The target is a LytTR family transcriptional regulator from Bacillota, possibly just one domain of the full protein. Its binding site lies near the C-terminal end, along an exposed strand and the neighbouring loops and helices. All structures and outcomes here are computed by a structure prediction model, not measured, and real binding may differ.

Target sequence: MKLEVKINDNNKEPLVTIETSKITDEISKLINYINSVKIDLLIGNYGDQLEVIKEDDIVKIIAQDKKVYVITEKKTLTVKLALYEMEQRLNHFFVRISNSEIINAKKIKNIDMSFRGKICLTLSNNECSYCSRRYVKKIKEILGL

Starting design, an 89-residue minibinder: GNVIPEKLPPDDIIRLTLPYGDVPGLPDSLTVNVAADRPDFKEIVRRTVRMFRRLAEIYGTTPVYRLVFGDGRVVRLTEKELLELVDRQ

Folding the sequences together gives this model.
Amino acid sequence: MKLEVKINDNNKEPLVTIETSKITDEISKLINYINSVKIDLLIGNYGDQLEVIKEDDIVKIIAQDKKVYVITEKKTLTVKLALYEMEQRLNHFFVRISNSEIINAKKIKNIDMSFRGKICLTLSNNECSYCSRRYVKKIKEILGL
Amino acid sequence: GNVIPEKLPPDDIIRLTLPYGDVPGLPDSLTVNVAADRPDFKEIVRRTVRMFRRLAEIYGTTPVYRLVFGDGRVVRLTEKELLELVDRQ
Repeated sequence: MKLEVKINDNNKEPLVTIETSKITDEISKLINYINSVKIDLLIGNYGDQLEVIKEDDIVKIIAQDKKVYVITEKKTLTVKLALYEMEQRLNHFFVRISNSEIINAKKIKNIDMSFRGKICLTLSNNECSYCSRRYVKKIKEILGL
Repeated sequence: GNVIPEKLPPDDIIRLTLPYGDVPGLPDSLTVNVAADRPDFKEIVRRTVRMFRRLAEIYGTTPVYRLVFGDGRVVRLTEKELLELVDRQ
């Protein structure tokens, strides 16, 4: 099997092209794997409805009352993933700031370090989040502070 | 007039703002407020200025630096004025 990877500035999403004379069992397994990755969407509950959650819409994720809430720019959803599973699944802009909270660093509009030993974050939805003592050093590193 | 002090009193704050412009998914700007009495004050301000230089080039914007006095007055600083102020601390 020959593999080529082409980088093209015009493509916003990856393109997978399989050129083969015959679809073998091995090629079928590859197609199924590619489709499962593409189908593996982040899904949340909004009331009785299931909705796809876009990562770029996420402002923060909180664990409260044994539920995990994903707060987006427009609404709040629940997910059946634990906070650590969300942390592993989401991109590197998502930063754990306490035992119960992950924020999207892209959504930070204000970082207040005017209090000793504490970091207060204001997010794009005007919610405030406080970085717990345990995470202060880590958050400073990730934010480049 | 507001004169830039030689030494910062403990109640003064450096406010650093990087506008992002109109980028979907980002807020209008990122602001960092750093109290002059923090033990890591100089380090944080210097690191933030370096980060904002890189981000300003990426987004095509210009950082805004301010000294906020304990009484609430605000003076705008150039980057040079800010870094010289920090070096004096």

At the outset, the binder's second strand pairs with the target's, with Thr31, Asn33 and Ala35 making backbone hydrogen bonds to target Lys109, Ile111 and Met113. The loop before that strand meets target Lys106 and Lys107, while the loop and helix after it face target Met113, Lys140 and Leu145. Each mutant is made from, and compared with, the best design so far, called the working design.

Binder Leu26, in the loop before the pairing strand, rests against target Lys106. Would you expect L26D to help the binder engage the target?

Prediction: No, it should hinder engagement severely, and the working design stays as it is. The model cannot place this mutant on the target with any confidence, so its contacts are unknown. Aspartate might seem a natural partner for lysine, but leucine probably relies on the lysine's hydrocarbon stem, or helps hold the binder's loop in shape.

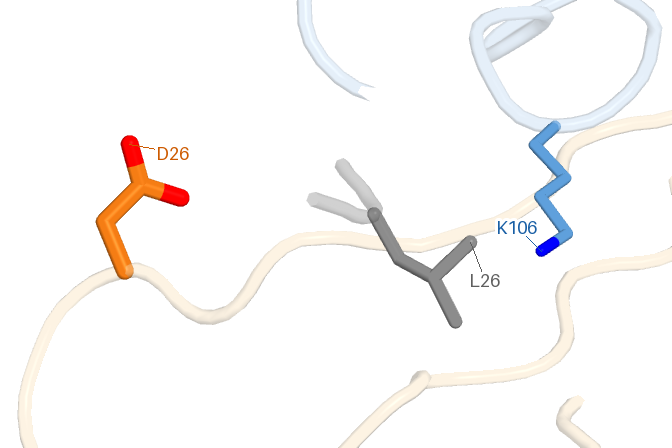
L26D beside target Lys106, with the mutant laid onto the earlier design's pose, the old side chain gray, the new one orange and the target's residues blue. Dashes in these pictures mark polar contacts in a single prediction; the text counts only contacts that most of the models share.

Ile44, in the binder's first helix, contacts target Met113 and Lys140. Is I44V affinity-enhancing, affinity-reducing or affinity-neutral?

Prediction: Affinity-enhancing, and the replacement enters the working design. Valine keeps Met113 and exchanges Lys140 for Leu145, while binder Asn33 loses touch with target Asp112. Being one carbon smaller, valine may let the helix settle more comfortably against these two hydrophobic target residues.

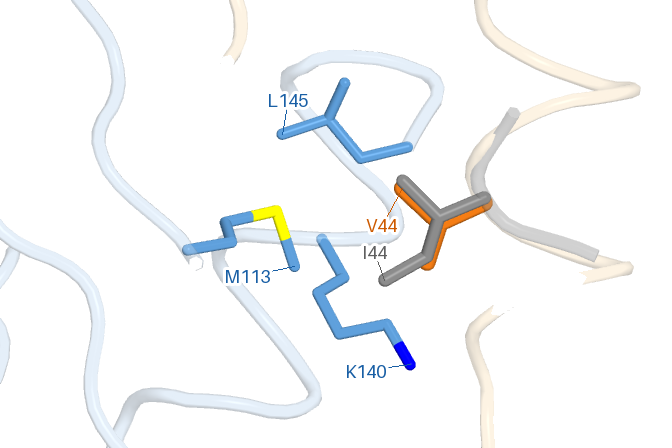
I44V with target Met113, Lys140 and Leu145.

Binder Val34, on the pairing strand, only grazes target Met113. Does V34M tend to improve or spoil binding?

Prediction: It seems to do neither, so valine stays. The longer methionine lies properly against Met113, binder Asn33 regains target Asp112, and binder Arg38 forms a hydrogen bond to the backbone of target Lys118. These additions bring no net gain, perhaps because they are offset by giving up valine, whose branched shape suits a strand.

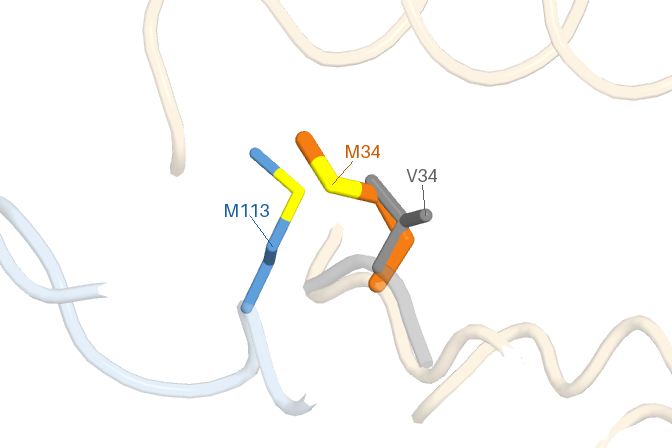
V34M with target Met113.

Ile58, in the binder's first helix, has no consistent contact with the target. Is I58L an upgrade?

Prediction: No, more of a sidegrade, and it is not kept. Leucine makes no lasting contact either. Exchanging similar hydrophobic side chains away from the interface probably changes little that the target encounters.

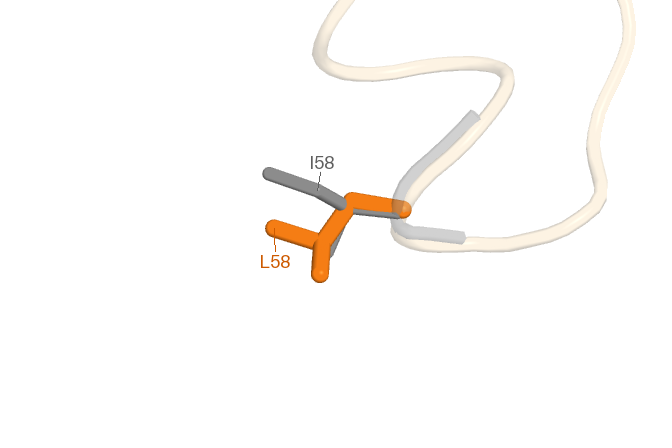
I58L, with no target residue near enough to be drawn.

Binder Arg47, in the same helix, leans on Leu145, the last residue of the target chain. True or false: R47K would boost affinity.

Prediction: False; affinity stays level, and arginine remains. Lysine also leans on Leu145, and binder Leu30 picks up a contact with target Lys109. Both side chains offer a long stem with a positive tip, which may be all this position needs.

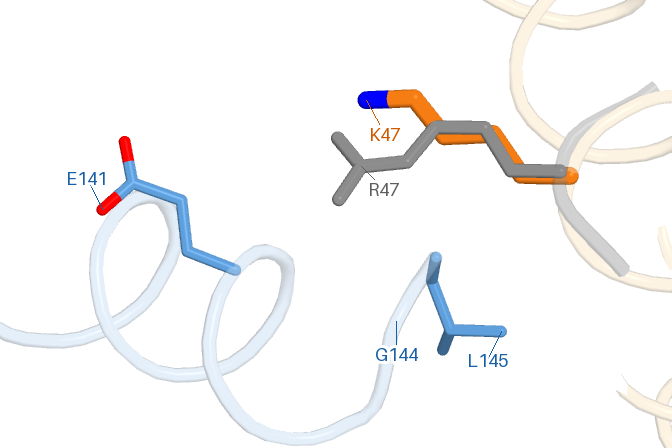
R47K with target Glu141, Gly144 and Leu145.

The working design now carries I44V, and its Leu26 still lies against target Lys106. Would you expect L26D to help engagement in this setting?

Prediction: No, it should hinder engagement badly, and leucine is retained. Once more, no reliable bound arrangement emerges. The improved helix evidently cannot compensate, which supports the idea that this loop needs a nonpolar side chain here, although aspartate is the only alternative tried.

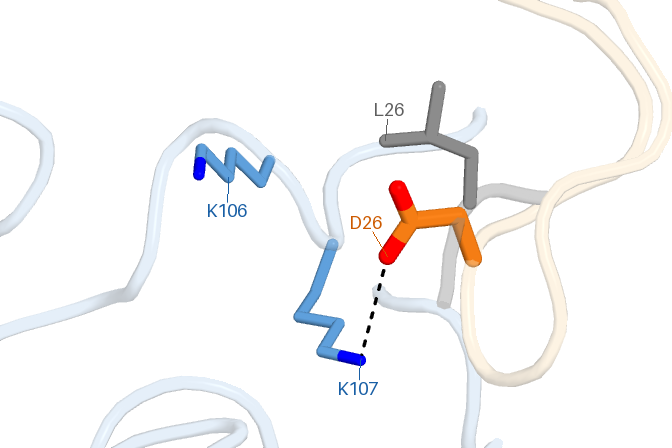
L26D with target Lys106 and Lys107.

Met51, in the binder's first helix, just brushes target Leu143 and Leu145. How would you categorise M51R: affinity-enhancing, affinity-reducing or affinity-neutral?

Prediction: Affinity-enhancing, so it joins I44V in the working design. Arginine makes fuller contact with Leu143, and binder Leu30 gains target Lys109. A long side chain with a polar tip may suit the rim of the interface, where it can touch the target and still reach water. No new salt bridge appears, and the contacts explain the gain only weakly.

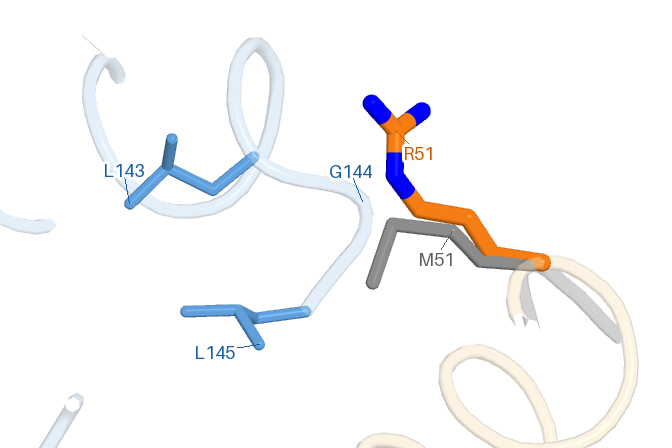
M51R with target Leu143, Gly144 and Leu145.

In this working design, binder Arg47 both rests on target Leu145 and donates a hydrogen bond to its backbone. Is R47K likely to improve or spoil binding here?

Prediction: Apparently neither, and arginine stays. Lysine preserves the side-chain contact with Leu145 but drops the hydrogen bond. That bond therefore seems to contribute little, perhaps because water can readily stand in for it at a chain end.

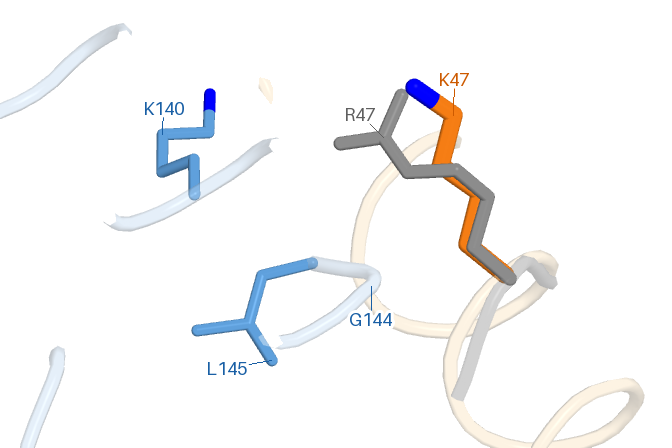
R47K with target Lys140, Gly144 and Leu145.

Binder Arg38, in the loop after the pairing strand, contacts target Met113 and hydrogen-bonds to the backbone of target Phe115 and Lys118. It also sits near the like charge of target Lys140. Is R38Y an upgrade?

Prediction: Yes, an upgrade, and it is carried forward. Tyrosine lies against Met113, Gly117 and Lys118 and hydrogen-bonds to the backbone of the latter two. Binder Pro39 now meets Gly117 as well, though binder Asp40 loses its salt bridge with Lys140. The ring probably fills the space beside this target loop better, while keeping a hydrogen-bonding group and removing the repulsion between positive charges.

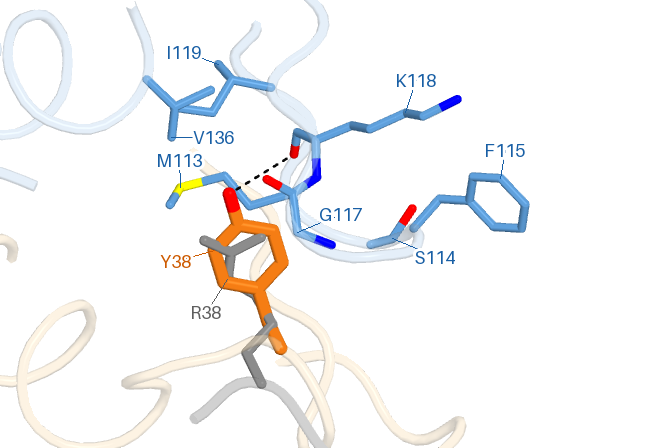
R38Y amid target Met113, Ser114, Phe115, Gly117, Lys118, Ile119 and Val136.

Binder Tyr38 now nestles against target Met113, Gly117 and Lys118. True or false: Y38G would raise affinity.

Prediction: False; affinity falls sharply, and tyrosine is kept. Glycine has no stable contact with the target. Binder Ala35 loses its backbone hydrogen bond to Met113 and binder Pro39 leaves Gly117, losses that a regained contact between binder Asn33 and target Asp112 does not offset. Glycine is uncharged too, so avoiding repulsion is not enough. The ring appears to anchor the loop and the adjoining end of the strand.

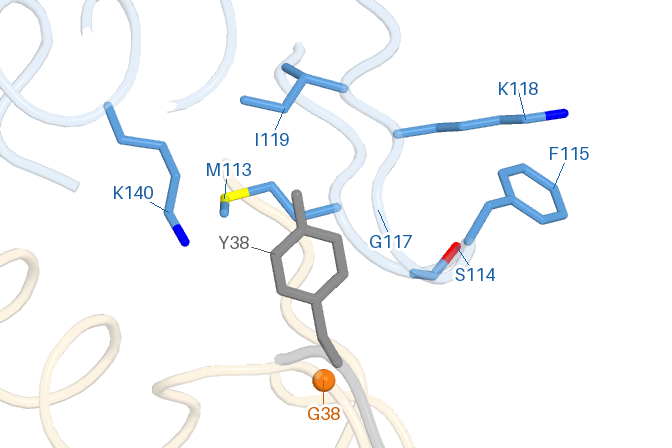
Y38G amid target Met113, Ser114, Phe115, Gly117, Lys118, Ile119 and Lys140.

Binder Leu30, early in the pairing strand, touches target Ile108 and Ile111. Would you expect L30V to help the binder engage?

Prediction: No, engagement seems unaffected, and leucine remains. The shorter valine holds on to Ile108 but no longer reaches Ile111. The loss may be tolerable because the position stays hydrophobic and binder Val32 also covers Ile111.

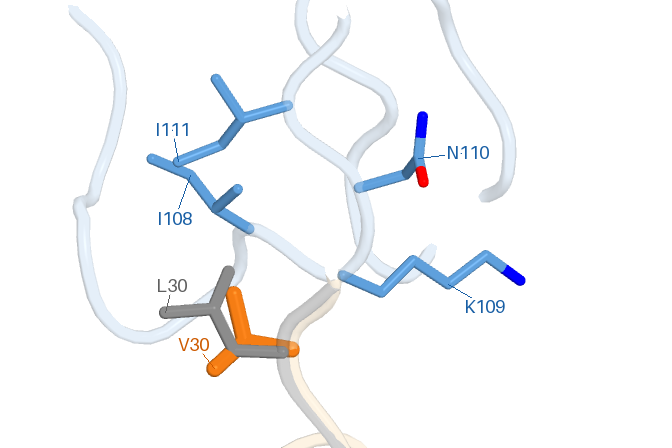
L30V with target Ile108, Lys109, Asn110 and Ile111.

Binder Arg51 only skims target Gly144 in the current working design. Is the charge reversal R51E affinity-enhancing, affinity-reducing or affinity-neutral?

Prediction: Affinity-neutral, so arginine stays. Glutamate lightly touches Leu143 and Gly144. Around target Leu145, binder Thr48 gains a contact, Val32 and Val44 lose theirs, and Arg47 gives up its hydrogen bond. Since either charge serves, the earlier predicted gain from M51R is unlikely to come from positive charge. Having a polar residue instead of methionine at this rim may matter more.

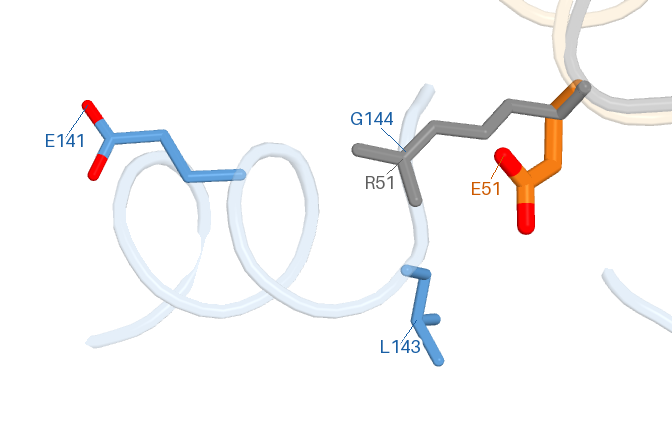
R51E with target Glu141, Leu143 and Gly144.

Binder Gly25, in the loop before the pairing strand, uses its backbone to hydrogen-bond with target Lys107. Does G25Y tend to strengthen or weaken binding?

Prediction: It seems to do neither, and it is not adopted. The backbone bond survives, and the new ring reaches target Asp56. There is evidently room for bulk, but an aromatic ring probably gains little from lying against a charged residue at the edge of the site.

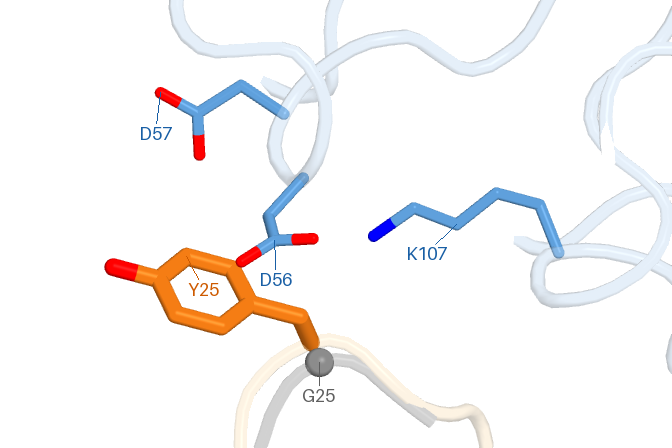
G25Y with target Asp56, Asp57 and Lys107.

Binder Tyr38 contacts target Met113 and is hydrogen-bonded to the backbone of target Gly117 and Lys118. Is Y38E an upgrade?

Prediction: No, a large downgrade, and tyrosine stays. Glutamate keeps Met113 and forms a salt bridge with target Arg133, but abandons Gly117 and Lys118. As with glycine, binder Ala35 loses its backbone bond to Met113 and Pro39 parts from Gly117. Binder Val32 also leaves target Leu145, while binder Ile13, Leu30 and Asn33 gain target Ser114, Leu145 and Asp112, respectively. A salt bridge and scattered new contacts apparently cannot replace the ring's fit against the target loop.

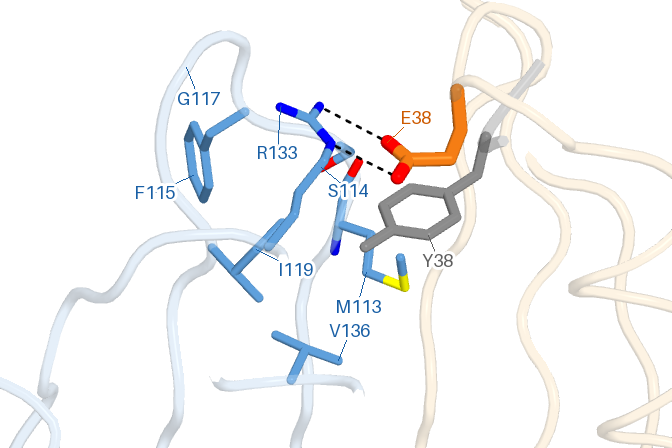
Y38E amid target Met113, Ser114, Phe115, Gly117, Ile119, Arg133 and Val136.

Binder Pro27, in the loop before the pairing strand, sits against target Lys109. True or false: P27V would increase affinity.

Prediction: False; affinity holds steady, and proline is retained. Valine touches target Lys107, Ile108, Lys109 and Ser124, and forms a backbone hydrogen bond with Lys106. Unlike proline, it has a backbone NH to offer, but it also leaves the loop less rigid, and the two effects may cancel.

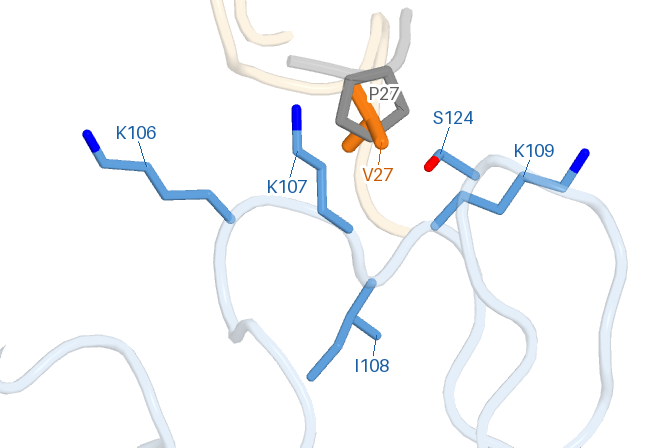
P27V with target Lys106, Lys107, Ile108, Lys109 and Ser124.

Binder Ser29, on the pairing strand, has only glancing contact with target Ile108 and Lys109. Would you expect S29T to help engagement?

Prediction: No, engagement looks unchanged, and serine stays. Threonine is just as loosely associated with the same residues, so its extra methyl group probably finds nothing to fill.

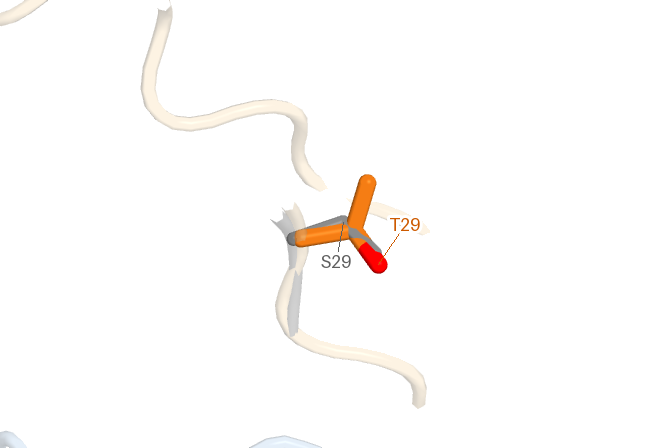
S29T, with no target residue close enough to appear.

The best design overall carries R38Y/I44V/M51R. It is predicted to bind far better than the starting design, and its interface is modelled with confidence.

Final design: GNVIPEKLPPDDIIRLTLPYGDVPGLPDSLTVNVAADYPDFKEVVRRTVRRFRRLAEIYGTTPVYRLVFGDGRVVRLTEKELLELVDRQ

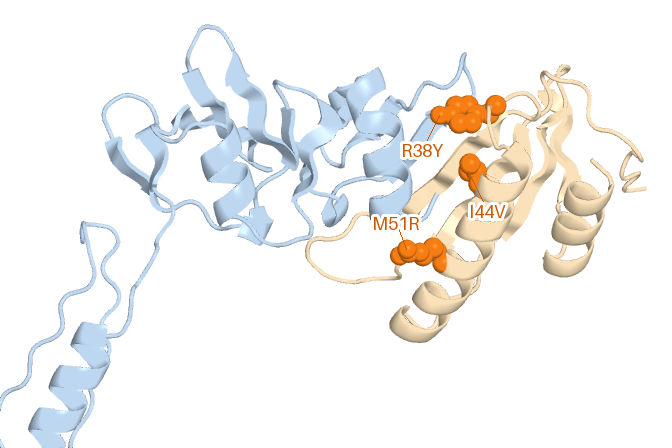
The whole final complex, with the target pale blue, the binder pale orange and the side chains that differ from the start shown as orange spheres.

For this target, the predictions favor a binder strand that pairs through positions 31, 33 and 35 with target Lys109, Ile111 and Met113. Hydrophobic side chains at binder positions 30, 32 and 34 cover target Ile108, Ile111 and Met113, with some freedom of size at 30 and 34. On one side of the strand, the predictions favor keeping binder Leu26 against target Lys106. On the other, they favor tyrosine at binder position 38, where a ring and a hydroxyl group suit target Met113 and the loop at Gly117 and Lys118. In the binder's helix, they favor a compact valine at 44 against target Met113 and Leu145, arginine or lysine at 47, and a polar residue of either charge at 51.

The replacements to avoid are aspartate at binder position 26 and glycine or glutamate at 38. Positive charges nearby on the target do not make acidic residues good choices there, and extra contacts from binder positions 25, 27 and 34 bring no predicted gain.